# Minibinder variants against a DUF2513 domain-containing protein

Our target is a DUF2513 domain-containing protein from Pseudomonadota: MKRDMDLVRNLLLEIEDGRRAFDLLTPEIAEILGEDGAGKMPREQAELIEYHLALLDEAGLITIQAKLSGAVWQIGQITWAGHDFLDTIRDPAIWRETKAGAKQAGGFSIDLLKALAKGLIKKKIEQHTGVELDL

Our starting design is a minibinder of 64 residues: MTLAEKYASRMLELARQVRSPEARAYYEEISRGIAEGLLDANDTPFNDKLIRFAERLLAAQAAQ

Modelled complex:
């Protein structure tokens, strides 16, 4: 399962906006629990979201309060490092260019994404203000 | 009785009537998570949905 940079950003944005419970019920689990599976998340999509929540926790960007695989993940909070990272990639134009730079580098890491985004922010500010920044 | 105690006890009550060992274990784990404060008792749309699922399962069992 590959890391999806857009999913990383979107999950952080959703958590910042107040989403703390991720209902990840799949049709298989829903049927076991007494629902007919209609309108439930495909297993592949649920596993992809679980994978990325686990990566965000491992990277120290969020905390996980509880998890029940195939049902619900309860988020504790975004960490200080998570807020710092999200702030660097929040602007859609910065994020688009950050992703393009990361693809040219042939890989992705939180440190690479942050470094690229900070460089683009610095460039944009210096062009607008004429002030040289040391970011 | 707190909201967590109400959800946890209701979910456990329903779980004890569930014939499927797999479904019962799942509802027991959810009940425990709510009772221990690991799952958010105030997520009422999600918790109410799970109770409705358990009630549908029991209705289906009774019709068998």
């Amino acid at each position: 399962m590959k890391r999806d940079m857009d999913l990383v950003r979107n999950l952080l944005l959703e958590i910042e906006d107040g989403r703390r419970a991720f209902d990840l019920l799949t049709p298989e689990i829903a049927e076991i629990l007494g629902e007919d599976g209609a309108g439930k998340m495909p297993r592949e999509q649920a596993e992809l979201i679980e994978y990325h929540l686990a990566l965000l926790d491992e990277a120290g960007l969020i905390t996980i309060q509880a998890k029940l695989s195939g049902a619900v993940w309860q988020i504790g909070q975004i960490t200080w490092a998570g807020h710092d990272f999200l702030d660097t990639i929040r602007d859609p134009a910065i994020w688009r260019e950050t992703k393009a730079g990361a693809k040219q580098a042939g890989g992705f890491s939180i440190d690479l994404l942050k470094a690229l985004a900070k460089g683009l922010i610095k460039k944009k500010i210096e062009q607008h203000t004429g002030v040289e920044l040391d970011l | 009785m707190t909201l967590a105690e109400k959800y946890a006890s209701r979910m456990l009550e329903l779980a004890r009537q569930v014939r499927s060992p797999e479904a019962r274990a799942y509802y027991e784990e959810i009940s425990r998570g709510i009772a221990e404060g690991l799952l958010d008792a105030n997520d009422t749309p999600f918790n109410d949905k799970l109770i409705r699922f358990a009630e549908r399962l029991l209705a289906a069992q009774a019709a068998q």

Let's look at the site. On one side, a target helix presents the hydrophobic Ile32 and Leu33 to the binder's second helix. On the other, target strands offer Gln65 and Gln74, which hydrogen-bond to the backbone of a binder loop, along with nonpolar surface at Leu68 and Val72. The binder's third helix meets the target's acidic Asp23 and Glu35.

Every structure and every verdict on binding here comes from computation, not from experiment. We compare each candidate with the running best, which at first is the starting design.

1. We begin with L38Q, in the binder loop after the second helix, where the backbone of Leu38 hydrogen-bonds to the target's Gln65. For the binder in complex with the target, this is predicted to be an affinity-reducing change. The candidate has no reliable binding pose, so we cannot read new contacts from it. Glutamine could make the same backbone bond, which suggests that leucine's side chain helps position the loop.

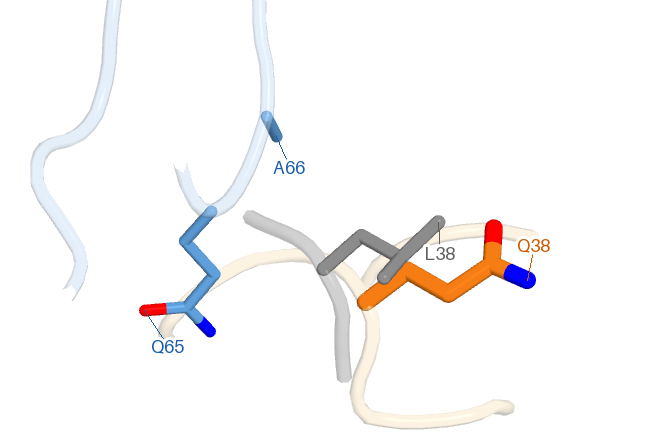
L38Q beside target Gln65 and Ala66, with the old side chain in gray, the new one in orange and the target's residues in blue. Throughout, dashed lines are the polar contacts of just the one model drawn; the discussion ignores those that don't recur across predictions.

2. Next comes A23K, in the second helix, where the binder's Ala23 rests against the target's Ile32. The mutation is expected to weaken the complex. Where the binder now sits is uncertain, but a long, charged lysine plausibly fits poorly where a methyl group meets hydrophobic surface.

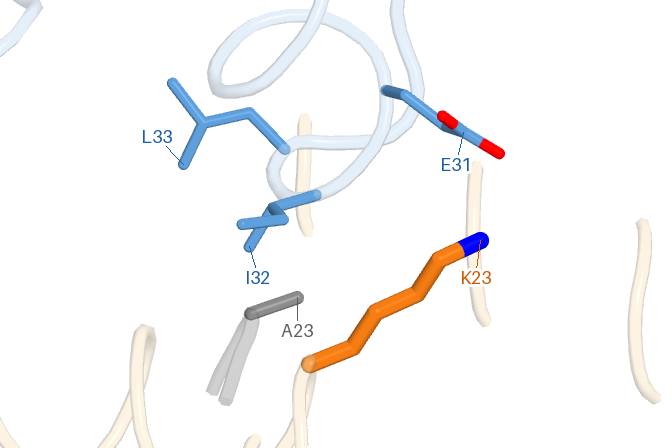
A23K with target Glu31, Ile32 and Leu33.

3. In the third helix, K49A replaces a lysine that forms a salt bridge with the target's Asp23. This change decreases the binder's predicted affinity. No dependable arrangement of the complex emerges. Alanine has neither the reach nor the charge to pair with aspartate, so losing that bridge is the likely cost.

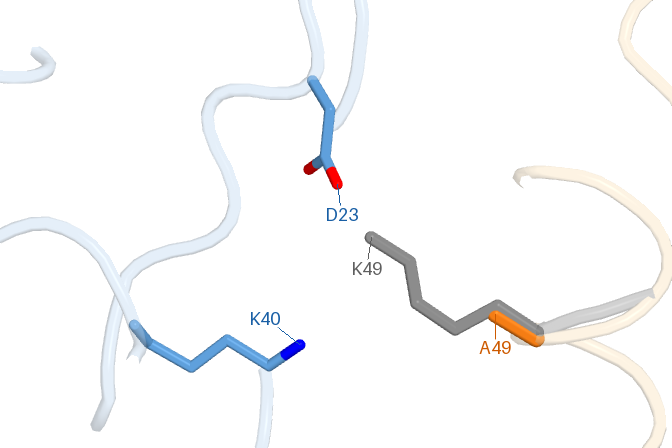
K49A overlaid on the earlier design's pose, with target Asp23 and Lys40.

4. E22Y takes us to the start of the second helix, where the binder's Glu22 lies against the target's Ile32. In the modelled complex, this is an affinity-reducing mutation. We might expect an aromatic ring to suit isoleucine, but the candidate cannot be placed with confidence. Glutamate is often favorable near a helix's amino terminus, and that benefit may be lost.

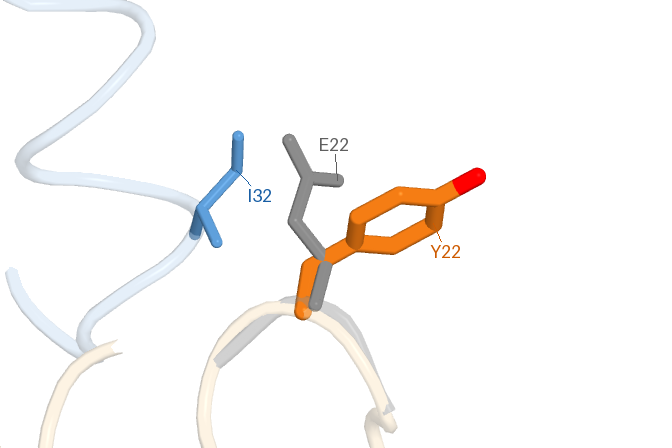
E22Y superimposed on the earlier design's pose, next to target Ile32.

5. Farther along that helix, E29W replaces a glutamate in contact with the target's Leu68. Here the expectation is a weaker complex. The tryptophan's contacts remain unresolved; its rigid ring may be hard to accommodate, or the position may depend on glutamate's particular reach and polar tip.

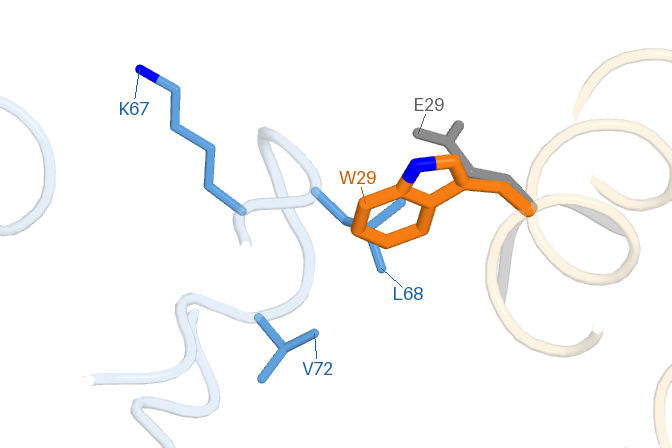
E29W overlaid on the earlier design's pose, with target Lys67, Leu68 and Val72.

6. With L38T we return to the loop leucine whose backbone bonds to the target's Gln65. The change lowers the binder's computed affinity and leaves its placement uncertain. Threonine and glutamine differ in shape but are both more polar than leucine, so hydrophobic support for the loop could explain both results.

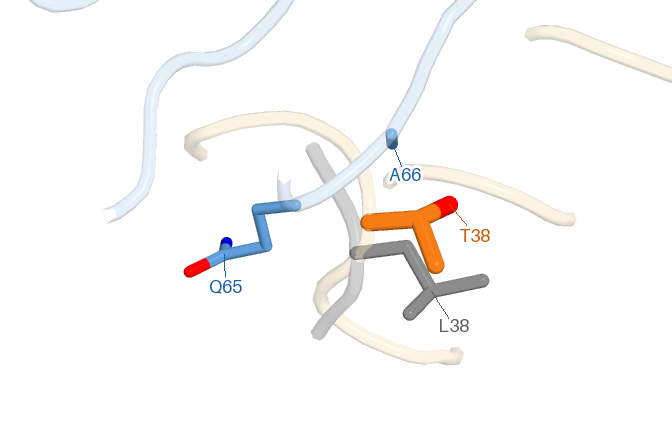
L38T on the earlier design's pose, beside target Gln65 and Ala66.

7. E22W puts tryptophan in place of the glutamate next to the target's Ile32. For the complex, this is predicted to be an affinity-reducing change. As with tyrosine, we get no trustworthy pose. Both rings add bulk and remove a charge at the helix's start, and either effect could be responsible.

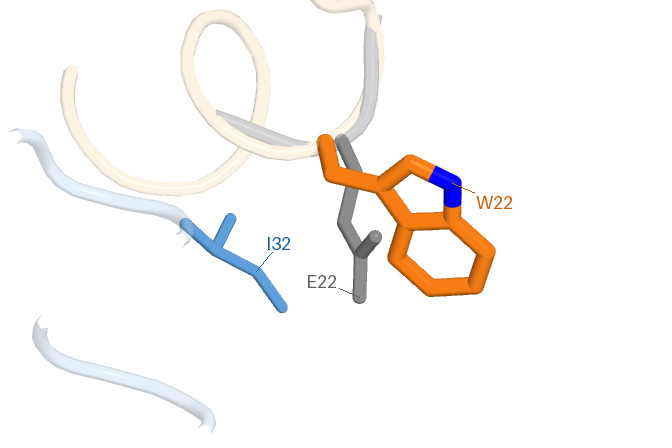
E22W superimposed on the earlier design's pose, with target Ile32.

8. Now consider G37T, at a loop glycine whose backbone also hydrogen-bonds to the target's Gln65. The mutation is expected to loosen the complex, and the bound geometry becomes unclear. Glycine allows backbone angles that a branched threonine resists, so the loop may need it to turn properly.

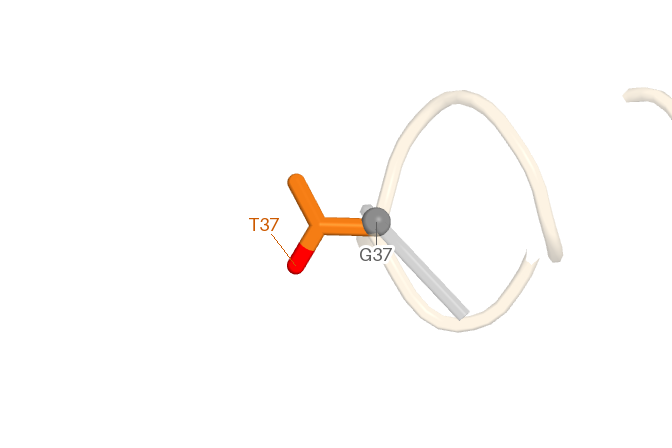
G37T overlaid on the earlier design's pose, with no target residue near enough to draw.

9. Y27S changes a second-helix tyrosine that both presses against the target's Leu33 and hydrogen-bonds to its backbone. Within the binder, this change decreases predicted affinity. There is no firm pose to inspect. Serine keeps a hydroxyl, but is probably too short to deliver it to the same place or to cover the leucine.

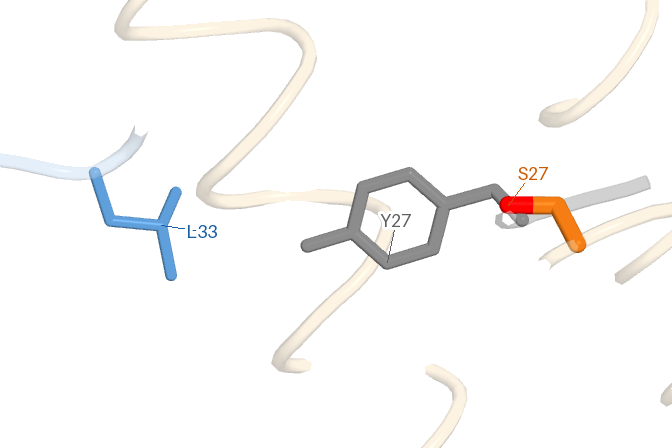
Y27S with target Leu33.

10. K6R lies in the first helix, where Lys6 makes no persistent contact with the target. For the modelled complex, this is an affinity-enhancing change, and the candidate becomes the running best. Arg6 makes no persistent contact either, so the contacts do not explain the gain. An effect on the binder's own fold is one possibility.

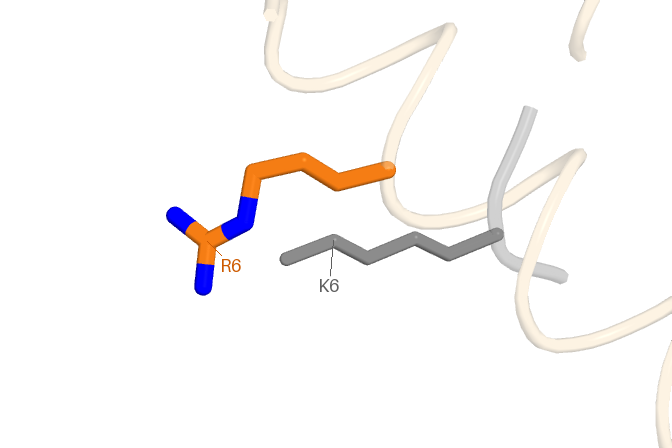
K6R, with no target residue close enough to be shown.

11. With Arg6 in place, we revisit E22Y; in this background the binder's Glu22 only grazes the target's Ile32. The mutation is expected to weaken the complex greatly, and the candidate finds no convincing pose. So large a loss from so marginal a contact suggests that glutamate supports the helix, or that a ring intrudes on the interface.

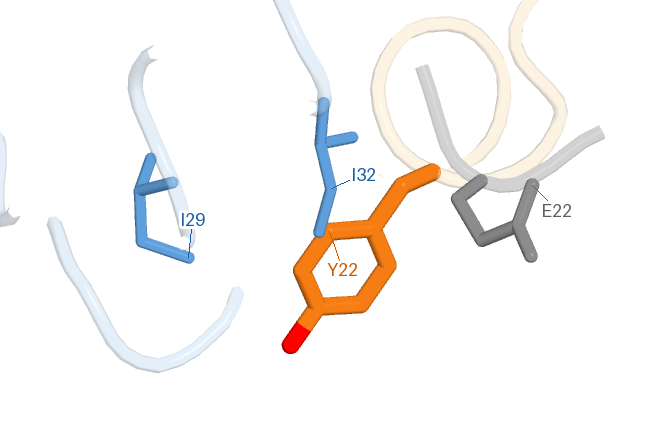
E22Y on the earlier design's pose, with target Ile29 and Ile32.

12. D43Y sits in the loop before the third helix, where Asp43 lightly brushes the target's Arg20 and Ala21. This change sharply decreases the binder's computed affinity. We cannot assign contacts to the tyrosine. Its bulk may crowd the interface, or aspartate may be needed to shape the loop or complement the nearby arginine.

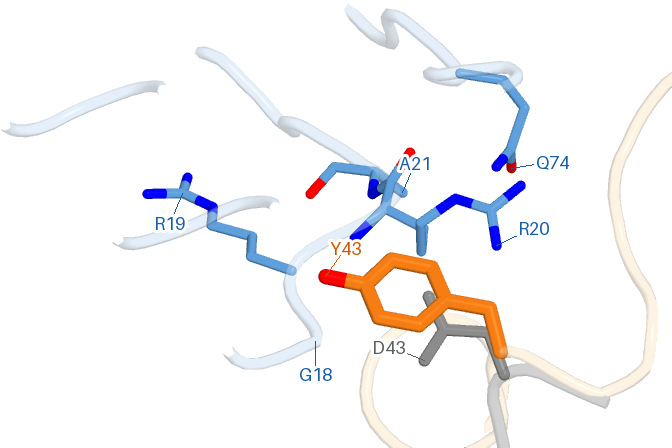
D43Y overlaid on the earlier design's pose, with target Gly18, Arg19, Arg20, Ala21 and Gln74.

13. E29D shortens a side chain by one carbon. In the running best, Glu29 touches the target's Leu68 and Ser69, and hydrogen-bonds to both the backbone and the side chain of that serine. The prediction is a strongly affinity-reducing change, with no well-defined pose. Since the charge is preserved, reach or helix stability probably matters; together with tryptophan's result, this suggests a specific fit for glutamate.

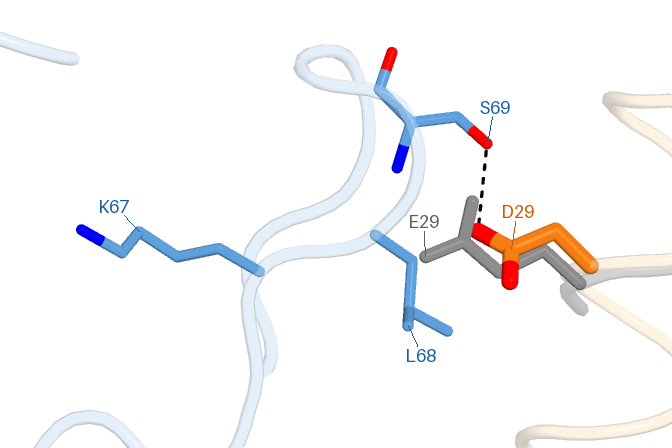
E29D with target Lys67, Leu68 and Ser69.

14. A60K is near the end of the third helix, where Ala60 has no lasting contact with the target. The mutation is expected to strengthen the complex, and we carry it forward with K6R. Lys60 hydrogen-bonds to the backbone of the target's Gly34 and forms a salt bridge with its Asp36. Reaching this acidic loop apparently outweighs the loss of packing between the binder's Glu29 and the target's Ser69.

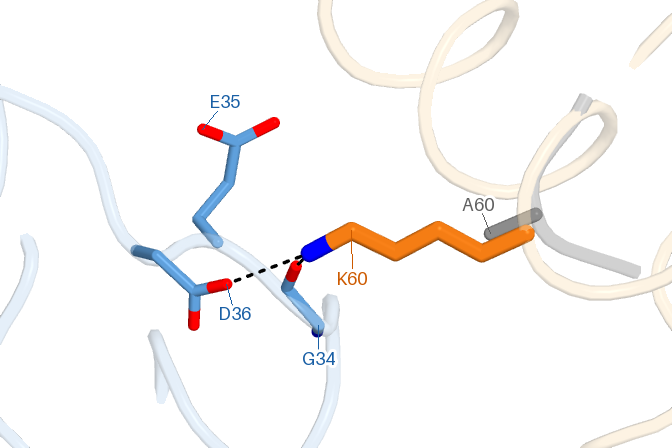
A60K with target Gly34, Glu35 and Asp36.

15. In the same helix, F53R replaces a phenylalanine that leans on the target's Leu25 and Glu35. This change greatly increases the binder's predicted affinity and joins the running best. Arg53 keeps both contacts and adds a salt bridge to the target's Asp23. The binder's Lys49 now also nestles against that aspartate, while its Ala23 loses contact with the target's Ile32. Arginine likely suits this patch because its long stem supplies packing while its tip complements the negative charge.

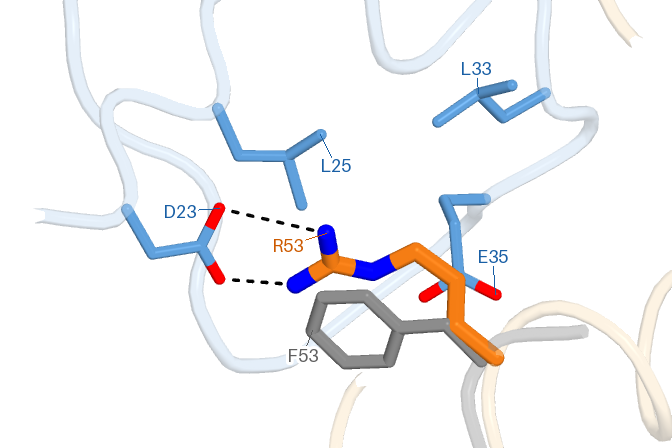
F53R with target Asp23, Leu25, Leu33 and Glu35.

16. S20N alters the loop just before the second helix, where Ser20 has no regular partner on the target. In the modelled complex, this is a roughly affinity-neutral change, so the running best keeps serine. Asn20 just skims the target's Ile32, and the binder's Ala23 regains contact with that residue. These contacts seem to add little overall.

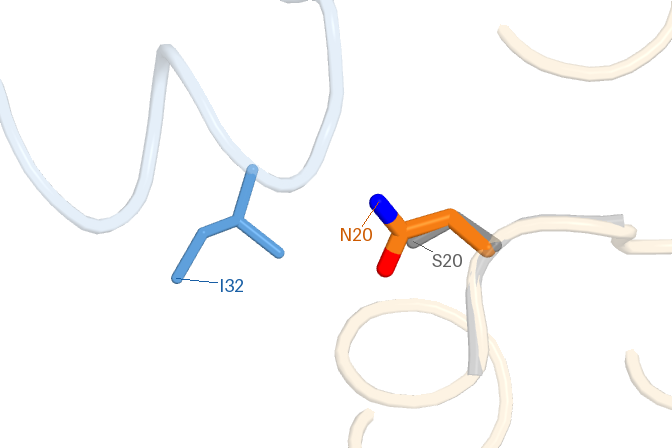
S20N with target Ile32.

The best design of the series carries K6R, F53R and A60K, and is predicted to bind far better than the start: MTLAERYASRMLELARQVRSPEARAYYEEISRGIAEGLLDANDTPFNDKLIRRAERLLAKQAAQ

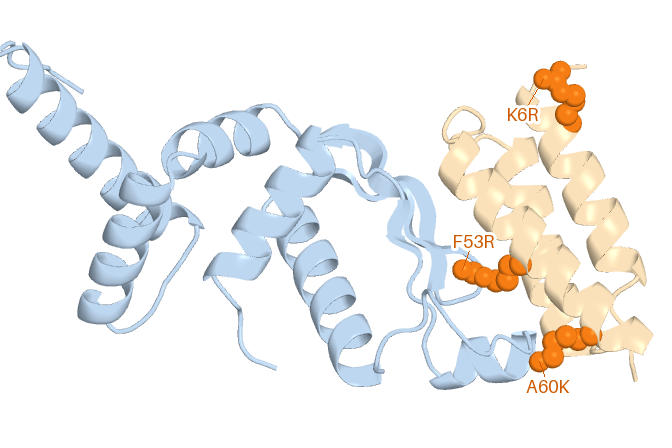
The whole final complex, with the target in pale blue, the binder in pale orange and the side chains changed by K6R, F53R and A60K as orange spheres.

So what does this target want? The predictions favor long, positively charged side chains along the binder's third helix: Lys49 and Arg53 for the target's Asp23, Arg56 for its Glu35, and Lys60 for its Asp36. Beside these charges, the favored design covers hydrophobic surface. The binder's Tyr26 and Tyr27 meet the target's Leu33, its Ile30 and Phe46 meet the target's Val72, and its Leu39 meets the target's Leu68. Of those binder residues, only Tyr27 is tested here.

The predictions also favor keeping the binder's Glu29, which reaches the target's Ser69, and its Gly37 and Leu38, in the loop whose backbone bonds to the target's glutamines. Arginine is preferred at binder position 6, for reasons the contacts leave open. The things to avoid in the binder are large aromatic rings at positions 22, 29 and 43, lysine at 23, shorter side chains at 27, 29 and 49, and polar replacements at 37 and 38. At the interface, added positive charge is predicted to help where it can reach an acidic partner.